Fitting a nanobody to a MarR family regulator

A binder at this site faces a mixed surface. Leucine, methionine and phenylalanine side chains lie among acidic residues and lysines, on helices and the loops between them. Covering the nonpolar groups is favorable, but any charged group buried along with them gives up water and needs a new partner.

The target is a MarR family winged helix-turn-helix transcriptional regulator from Apilactobacillus kunkeei: MHPTNLQNNLISMQISVIDFLTLFKDQEMFQKDIEHEFNIRRSTASTLLKRMEDKGLIRRAESNKDARQKQVILTDLAVQYEDDIQKFKVETQQQIHSFLSDEEYASLESSLDKIIKHMGD

The starting binder is a nanobody (VHH) of 117 residues: QVQLVESGGGLVQAGDSLRLSCAASGRTFERLSLGWFRQAPGKERERVASILRAGDRTDYADSVKGRFTISRDNAKRTLYLQMNTLKPEDTAVYYCAANVAFLLNYWGQGTQVTVSS

Predicted complex (target, then binder):
């Protein structure tokens, strides 16, 4: 598996959406779930998902639970990237950790948690 | 890093109840999207229940709907699965898992639930 292929074909936000949908692949997932998970506006989510659909990473399907919404479903192409995504995230965390002391890394994580918490307000 | 540790499994008889717990350490618990999964011998792992970030949506597999309830306690940083009216078909190793936005998916090591006839 080659990280270069992942980096050449995906942007950071698309990687995160694939990772999120992979965990919950056995339930119906909608655009609103992505809006909430990533704390982004509907227009931003619509643009993101259209770009992912154009790249063949997702498709839409009718919902069995809510006829007013269409499911967002990962394609086989996106699923094939899953292992590369996990490797990429692990390698990135290890690289950051190699430049920071344990204390510095813990401080970074705490700061990110505070930012994420307040973005939801 | 997020670490997840399940507990509360055991051997019970059909019709009994159990409550599973998943203790989370590390990052902010209330920002996790969480799920319970199970794997019976010789079968693929399946989702049992999920609770998306901030409790906005819960979902259940059809086989457990009405019998199992997922919940979380942010103050205790713990995810729960209340399992009522257990059946032999519920026998499996139960896992909790989390998605952390912009980070990795994290899995616990699992807890065995065995339901005898």
């Amino acid at each position: 598996m080659h990280p270069t292929n992942l980096q050449n074909n995906l942007i950071s936000m698309q990687i995160s959406v694939i990772d999120f949908l992979t965990l919950f692949k056995d339930q119906e997932m909608f655009q609103k779930d992505i809006e909430h998970e990533f704390n982004i506006r509907r227009s931003t989510a619509s643009t993101l998902l259209k770009r992912m659909e154009d790249k063949g990473l997702i498709r839409r399907a009718e919902s069995n639970k809510d006829a007013r919404q269409k499911q967002v479903i990962l394609t086989d192409l996106a699923v094939q990237y899953e292992d590369d995504i996990q490797k990429f995230k692990v390698e990135t965390q290890q690289q950051i950790h190699s430049f920071l002391s344990d204390e510095e890394y813990a401080s970074l994580e705490s700061s990110l948690d505070k930012i994420i918490k307040h973005m939801g307000d | 890093q997020v670490q997840l540790v399940e507990s509360g499994g055991g051997l019970v008889q059909a019709g009994d109840s159990l409550r599973l717990s998943c203790a989370a350490s590390g990052r902010t618990f209330e920002r996790l999207s969480l799920g319970w999964f199970r794997q019976a011998p010789g079968k693929e792992r399946e989702r049992v229940a999920s609770i998306l970030r901030a409790g906005d949506r819960t979902d259940y597999a059809d086989s457990v709907k009405g019998r199992f309830t997922i919940s979380r306690d942010n103050a205790k940083r713990t995810l729960y699965l209340q399992m009522n009216t257990l059946k032999p078909e519920d026998t499996a190793v139960y896992y909790c898992a989390a998605n952390v936005a912009f980070l990795l998916n994290y899995w616990g090591q699992g807890t065995q639930v065995t339901v005898s006839s």

Residues are numbered sequentially along each chain, without an antibody numbering scheme. All structures and binding effects here are computed predictions, not measurements. Each step alters the baseline, the best design so far, and every substitution is in the binder.

We begin in CDR3 with Asn105→Asp, and this binder is predicted to be weaker than the baseline. Asn105 hydrogen bonds to the backbone of target Asp19 and rests against Asp19 and Leu23. The variant cannot be placed with confidence, so its contacts are unknown. Aspartate keeps the shape but loses the amide donor and brings negative charge beside an acid, a plausible cause. Asn105 stays.

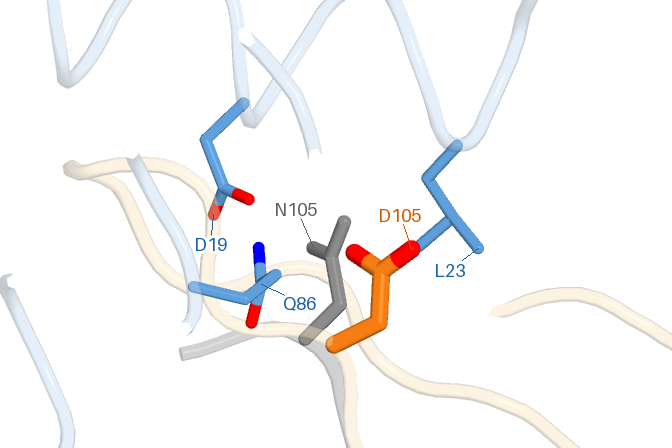
Asn105→Asp laid onto the earlier design's pose near target Asp19, Leu23 and Gln86, with the old side chain gray, the new one orange and target residues blue. Here and below, any dashes link polar atoms that lie close in one sampled model; only those that persist from model to model count as bonds in the text.

For Asn99→His, also in CDR3, the computation gives tighter binding. Asparagine touches only target Phe20. Histidine keeps that contact, reaches Phe38 and Glu37, and hydrogen bonds to Glu37, while binder Arg53 gains a salt bridge to the same glutamate. A compact ring with polar nitrogens seems well matched to a spot that is both aromatic and acidic. His99 enters the baseline.

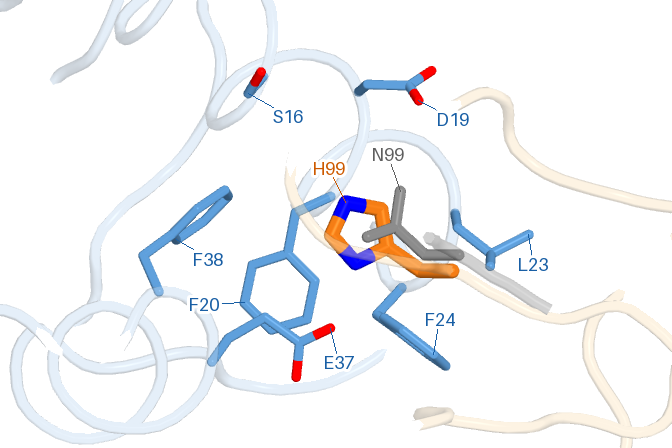
Asn99→His among target residues including Phe20, Glu37 and Phe38.

Arg31→Tyr/Ser33→Asp, in CDR1, gives a much worse binder by prediction. In the baseline, Arg31 lies against target Gly120 and forms a salt bridge with Asp121, while Ser33 touches Phe24 and hydrogen bonds to Glu37. No reliable pose emerges for the variant. An aspartate facing Glu37 could be repelled, but the tyrosine may also contribute, and the two effects cannot be separated. Neither is kept.

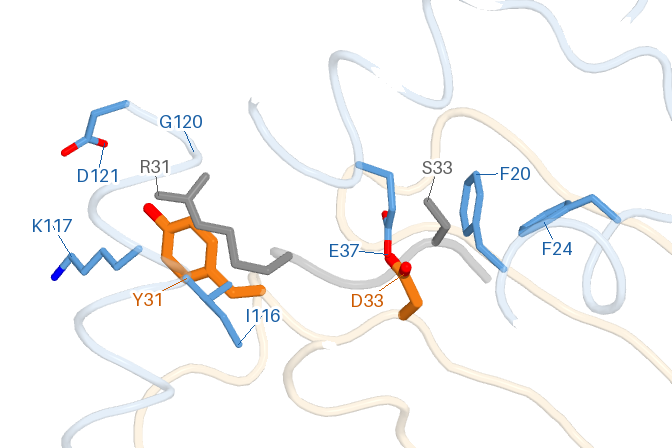
Arg31→Tyr/Ser33→Asp, with target residues including Phe24, Glu37, Gly120 and Asp121.

The affinity of the Phe102→Tyr variant is estimated to be close to that of the baseline. This CDR3 phenylalanine sits against target Met13, Ser16 and Phe38. Tyrosine preserves the packing on Met13 and Phe38, and meets Ser16 through a backbone hydrogen bond. The ring presumably does the same job with or without a hydroxyl, and Phe102 remains.

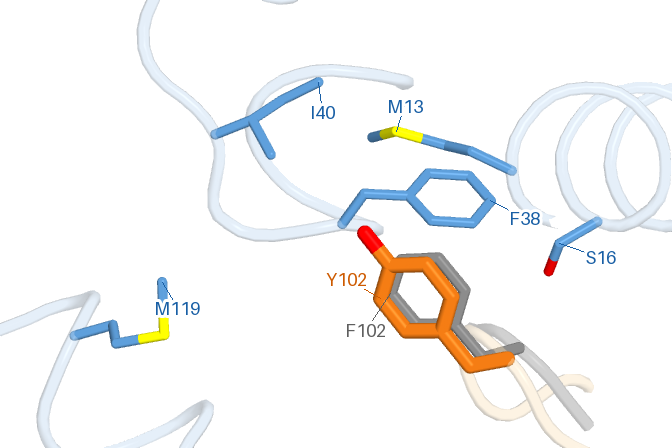
Phe102→Tyr near target Met13, Ser16 and Phe38.

Next door, the binder with Ala101→Pro is predicted to be comparable to the baseline. Alanine contacts target Phe38. Proline touches Glu37 as well, and the backbone of binder Phe102 gains a hydrogen bond to target Ser16. The loop apparently accommodates proline's restricted backbone, but the added contacts bring no evident benefit. Ala101 is retained.

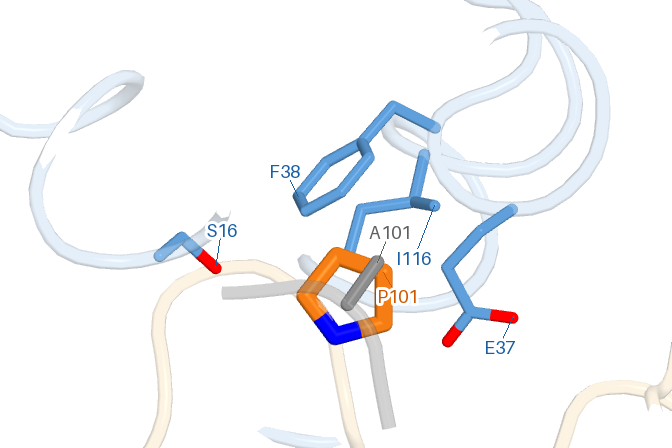
Ala101→Pro beside target Glu37 and Phe38.

Computed binding for Ala54→Thr, in CDR2, is far weaker. The alanine methyl rests on target His36, whereas the threonine variant has no trustworthy placement. Threonine branches right next to the backbone, so it may crowd His36 or strain the loop. Without a pose this is only an inference, and the baseline keeps alanine.

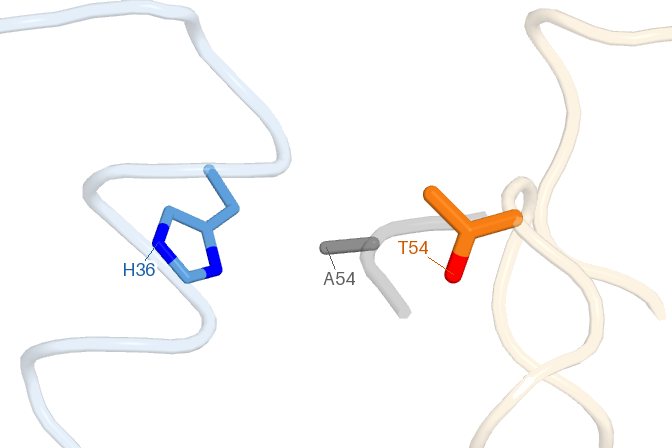
Ala54→Thr laid onto the earlier design's pose beside target His36.

Back in CDR3, Leu104→Phe makes a much worse binder in the prediction. Leucine lies against Lys89, on a target helix, and with phenylalanine the arrangement of the complex becomes uncertain. Both residues are hydrophobic, so the likelier difficulty is a larger, stiffer side chain in a confined space. The substitution is dropped.

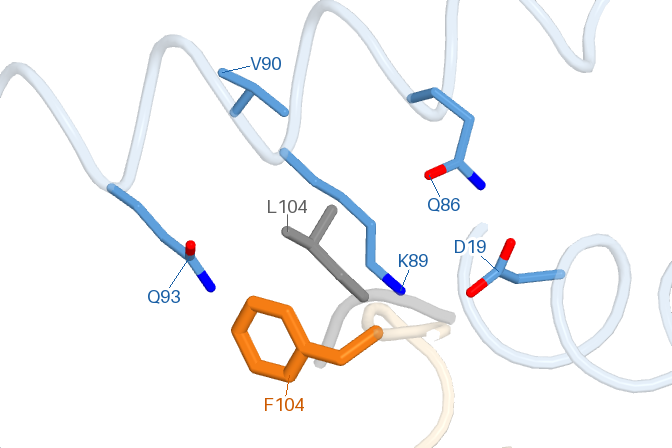
Leu104→Phe laid onto the earlier design's pose near target Asp19, Gln86 and Lys89.

The Leu104→Ala variant has an estimated affinity above that of the baseline. Alanine gives up the packing on target Lys89 and makes no persistent contact of its own. Binder Arg53 also loses its salt bridge to target Glu37. These losses do not explain a gain, but together with the phenylalanine result the outcome suggests that bulk at position 104 hinders the fit. Ala104 is carried forward.

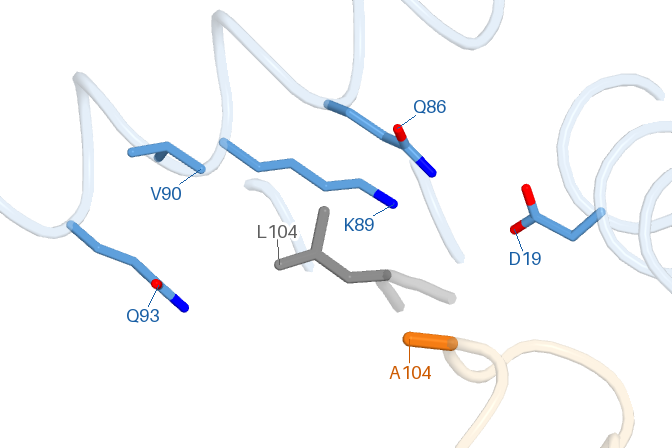
Leu104→Ala near target Asp19, Gln86 and Lys89.

With Arg57→Ser/Asn105→Thr, the binder is expected to be weaker than the baseline. Arg57, in CDR2, hydrogen bonds to the backbone of target Glu28, lies on Phe30 and pairs with Asp33. Serine is too short to maintain any of this. Threonine at 105 still touches target Leu23 but loses the hydrogen bond to the Asp19 backbone. Binder Ala101 gains contact with target Glu37, apparently too little to compensate. Either substitution could be responsible, and both are set aside.

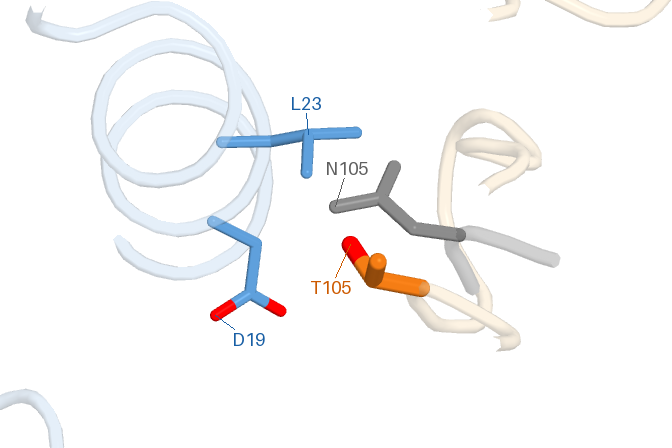
The Asn105→Thr substitution of this pair, with target Asp19 and Leu23.

For Leu34→Lys, in CDR1, computed binding is essentially unaltered. Both side chains only graze target Phe24. Elsewhere, binder Arg47 gains contacts with target Phe24 and the Lys25 backbone, and the backbone of binder Val100 bonds to target Lys89. Meanwhile binder Arg53 loses its bond to the target Glu37 backbone, and binder Asn105 leaves target Leu23. These shifts may roughly cancel. Leu34 stays.

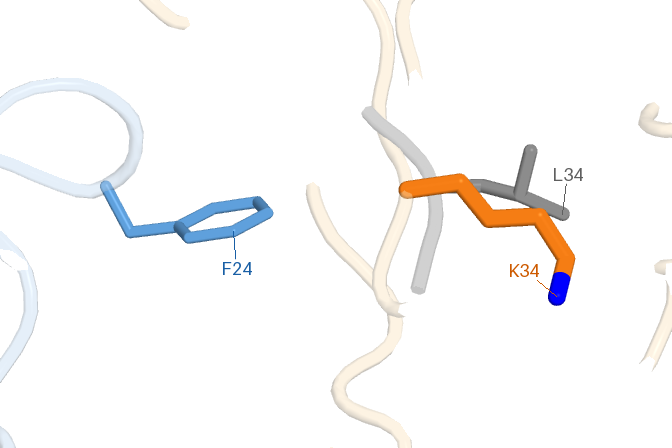
Leu34→Lys near target Phe24, with the old binder laid onto the new pose.

Asn105→Arg yields a predicted binder much worse than the baseline. Arginine keeps the contacts with target Leu23 and the Asp19 backbone, and adds a salt bridge to Asp19 and a hydrogen bond to Thr22. Locally this looks attractive, but the rest of the interface shifts. Binder Ser33 leaves target Phe24, and framework Arg47 trades its contacts with target Gln27 and the Asp26 backbone for packing on Leu23 and a salt bridge to Asp26. Perhaps the long side chain fits only by displacing the binder. Neither charge is favored at 105, and asparagine remains.

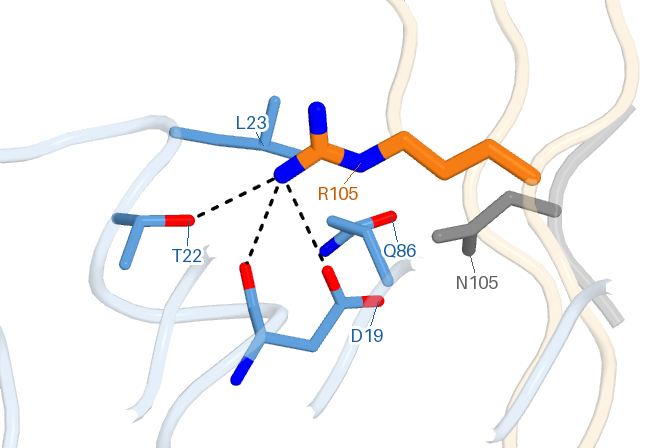
Asn105→Arg with target Asp19, Thr22 and Leu23, the old binder laid onto the new pose.

The estimated affinity of the His99→Tyr variant is far below that of the baseline. Histidine now nestles among target Asp19, Phe20, Glu37 and Phe38, hydrogen bonding to Glu37. The tyrosine variant finds no convincing pose. Its longer side chain probably overfills the space and cannot put a donor where histidine does, so an aromatic ring alone seems insufficient. His99 is kept.

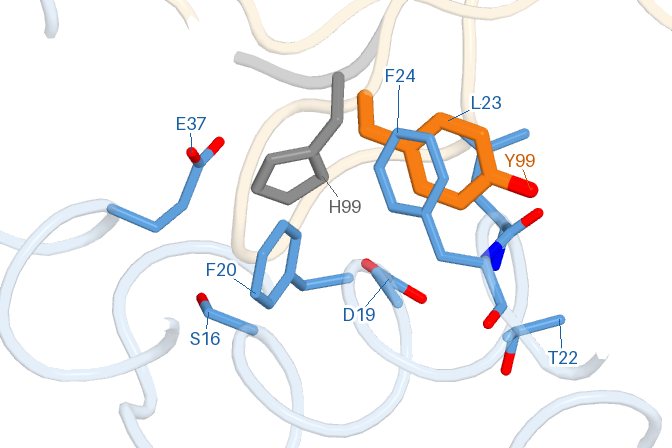
His99→Tyr laid onto the earlier design's pose near target Asp19, Phe20 and Glu37.

The binder with Ala54→Gly/Val100→Leu is predicted to be stronger than the baseline. Glycine reduces the packing on target His36 to a light touch. In CDR3, Val100 has no lasting target contact, and leucine just brushes Ser16. Elsewhere, binder Arg47, Arg57 and Asn105 gain contacts with target Asp26, Asp33 and Asp19, respectively. Relief of crowding at 54 would agree with the threonine result, although neither substitution can be credited alone. Both join the baseline.

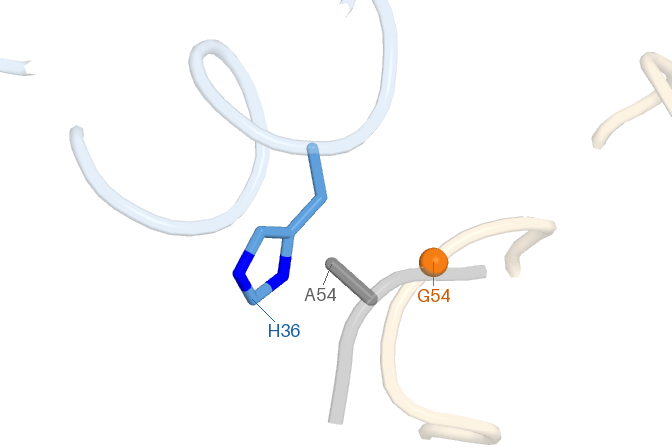
The Ala54→Gly substitution of this pair, beside target His36.

For Arg53→Asn, in CDR2, binding is computed to be about the same. Asparagine still lies against target Glu37 but lacks arginine's hydrogen bond to that residue's backbone. Binder Leu52 exchanges contact with target Phe20 for Met29. Neither the hydrogen bond nor the positive charge appears essential here, and with no gain the baseline retains Arg53.

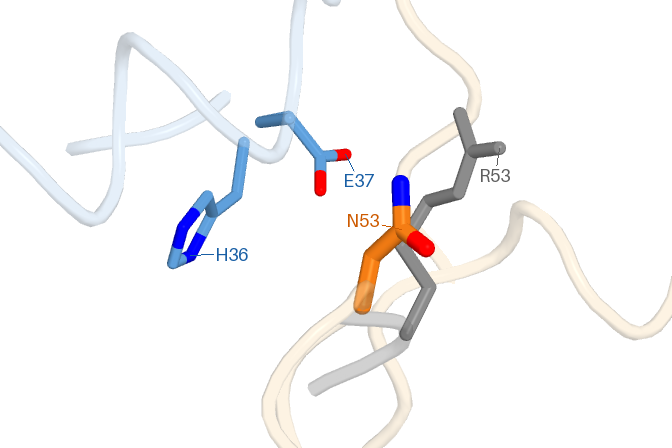
Arg53→Asn near target His36 and Glu37.

Leu103→Ser/Ala104→Gly, in CDR3, gives a better binder by prediction. Leu103 packs against target Ile116, whereas serine only skims Ser16 and Lys89. Alanine at 104 lightly touches target Asp19 and Lys89, and glycine just Asp19. Binder Leu52 gains contact with target Met29. The direct contacts hardly account for the improvement, though a slimmer, more flexible loop may settle more easily, in line with the earlier results at 104. The pair is carried forward together.

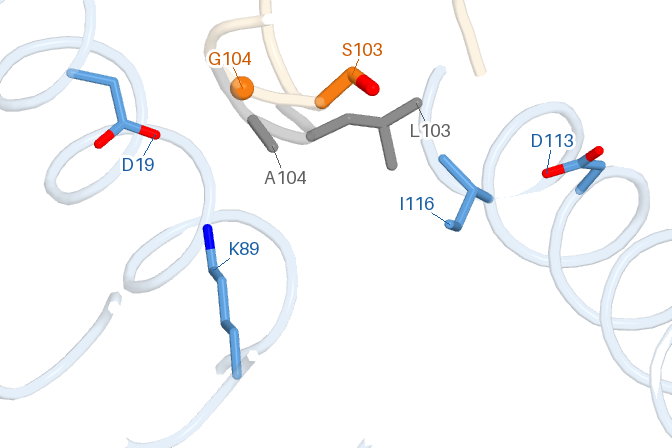
Leu103→Ser/Ala104→Gly with target Asp19, Lys89, Asp113 and Ile116.

The Leu34→His variant is estimated to have an affinity near that of the baseline. Histidine, like leucine and lysine, makes only glancing contact with target Phe24. Three such different side chains behaving alike suggests that position 34 contributes little directly to the interface. Leucine remains.

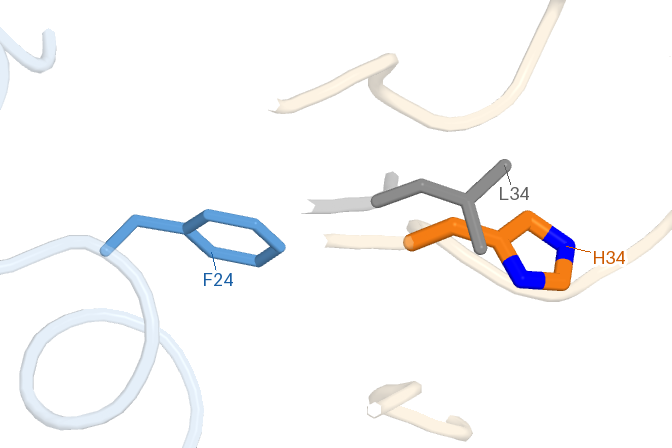
Leu34→His near target Phe24.

The binder with Ser50→Thr, in CDR2, is expected to match the baseline. Both residues sit against target Phe24 and hydrogen bond to Gln27, although in the variant binder Arg53 loses its packing on target Glu37. The shared hydroxyl probably does the useful work, with room to spare for a methyl. Ser50 stays.

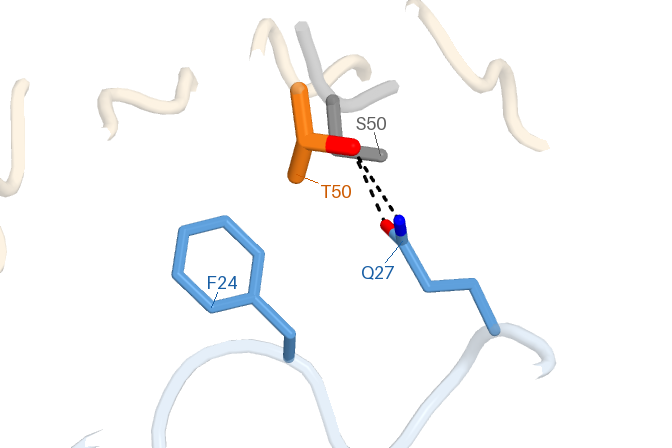
Ser50→Thr with target Phe24 and Gln27.

Computed binding for Arg57→Gln/Phe102→His is about unchanged. Glutamine replaces the salt bridge to target Asp33 with a hydrogen bond and gives up the contacts with Glu28 and Phe30. It also removes a positive charge from the vicinity of target Lys65, which may offset those losses. Histidine at 102 keeps target Met13 but loses Phe38 and the backbone bond to Ser16, and binder Leu52 leaves target Met29. The pair is tolerated despite its sparser contacts, but is not adopted.

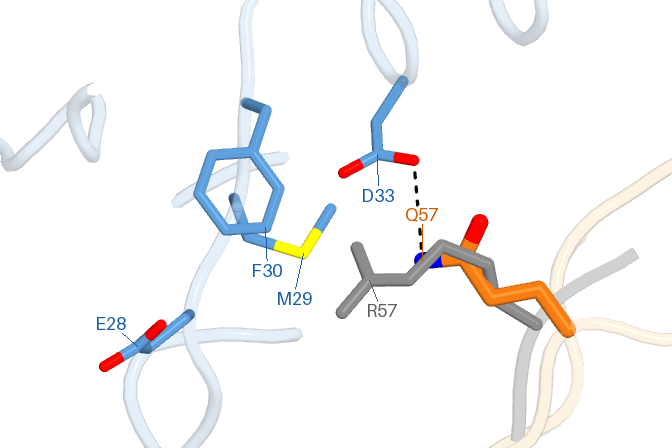
The Arg57→Gln substitution of this pair, with target Glu28, Met29, Phe30 and Asp33.

In CDR1, Arg31→Leu makes a better binder in the prediction. In the current baseline, Arg31 has only a faint contact with target Glu37. Leucine instead lies against Asp113, Ile116 and Lys117 on a helix near the target's C terminus. Binder Gln1 gains hydrogen bonds to target Gln93 and Glu109, and binder Arg27 gains packing on Glu109. A moderate aliphatic side chain plausibly suits Ile116 and the carbon chain of Lys117. The earlier tyrosine was bulkier and came with Asp33, so it does not contradict this reading. Leu31 is kept.

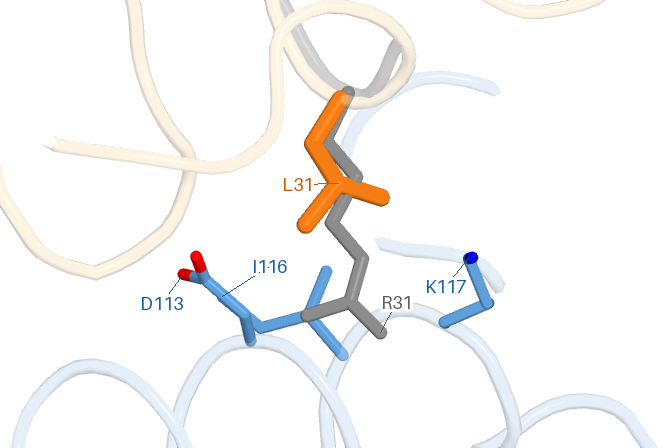
Arg31→Leu with target Asp113, Ile116 and Lys117, the old binder laid onto the new pose.

The best design overall thus carries Arg31→Leu/Ala54→Gly/Asn99→His/Val100→Leu/Leu103→Ser/Leu104→Gly. It is predicted to bind far better than the starting nanobody, and its interface is modelled with confidence.

Its sequence is: QVQLVESGGGLVQAGDSLRLSCAASGRTFELLSLGWFRQAPGKERERVASILRGGDRTDYADSVKGRFTISRDNAKRTLYLQMNTLKPEDTAVYYCAAHLAFSGNYWGQGTQVTVSS

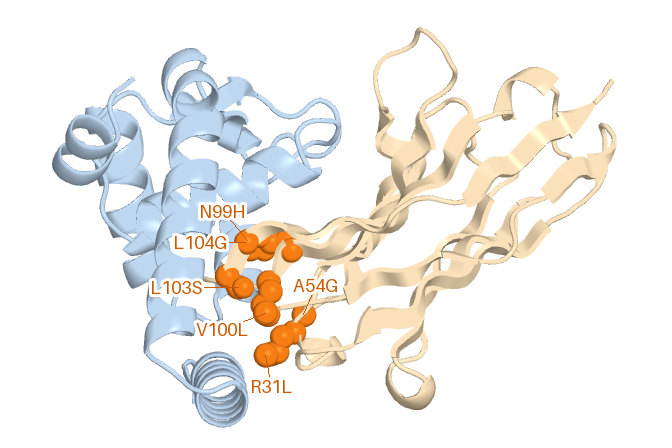
The whole final complex, with the target pale blue, the binder pale orange and side chains that differ from the start as orange spheres.

What, then, does this target want from a binder? The predictions favor covering its nonpolar patches with side chains of fitting size. Binder Phe37 and Trp107 cover target Leu23, binder Leu52 lies on target Phe24 and Met29, and a ring at binder position 102 meets target Met13. These first three binder residues were never varied, so their roles rest on the model alone. Better supported are histidine at 99, between the target's Phe20, Phe38 and Glu37, and leucine at 31, against its Ile116 and Lys117.

Around these, the predictions favor compact, neutral hydrogen bonding groups: asparagine at 105 for the backbone of target Asp19, and serine or threonine at 50 for target Gln27. Binder Ser33 bonds to target Glu37, and binder Arg27, Arg57 and Asp59 pair with opposite charges on the target, though the salt bridge from 57 appears replaceable. Positions 34, 53 and 101 tolerate the alternatives tried.

Small residues are favored at 104 and probably at 54, while Leu100 and Ser103 are supported only as members of pairs. The predictions argue against added bulk at 54 and 104, a ring longer than histidine at 99, either charge at 105 and, less certainly, an acid at 33. At this site, the modelled fit of the whole loop seems to matter more than any extra contact that one side chain can reach.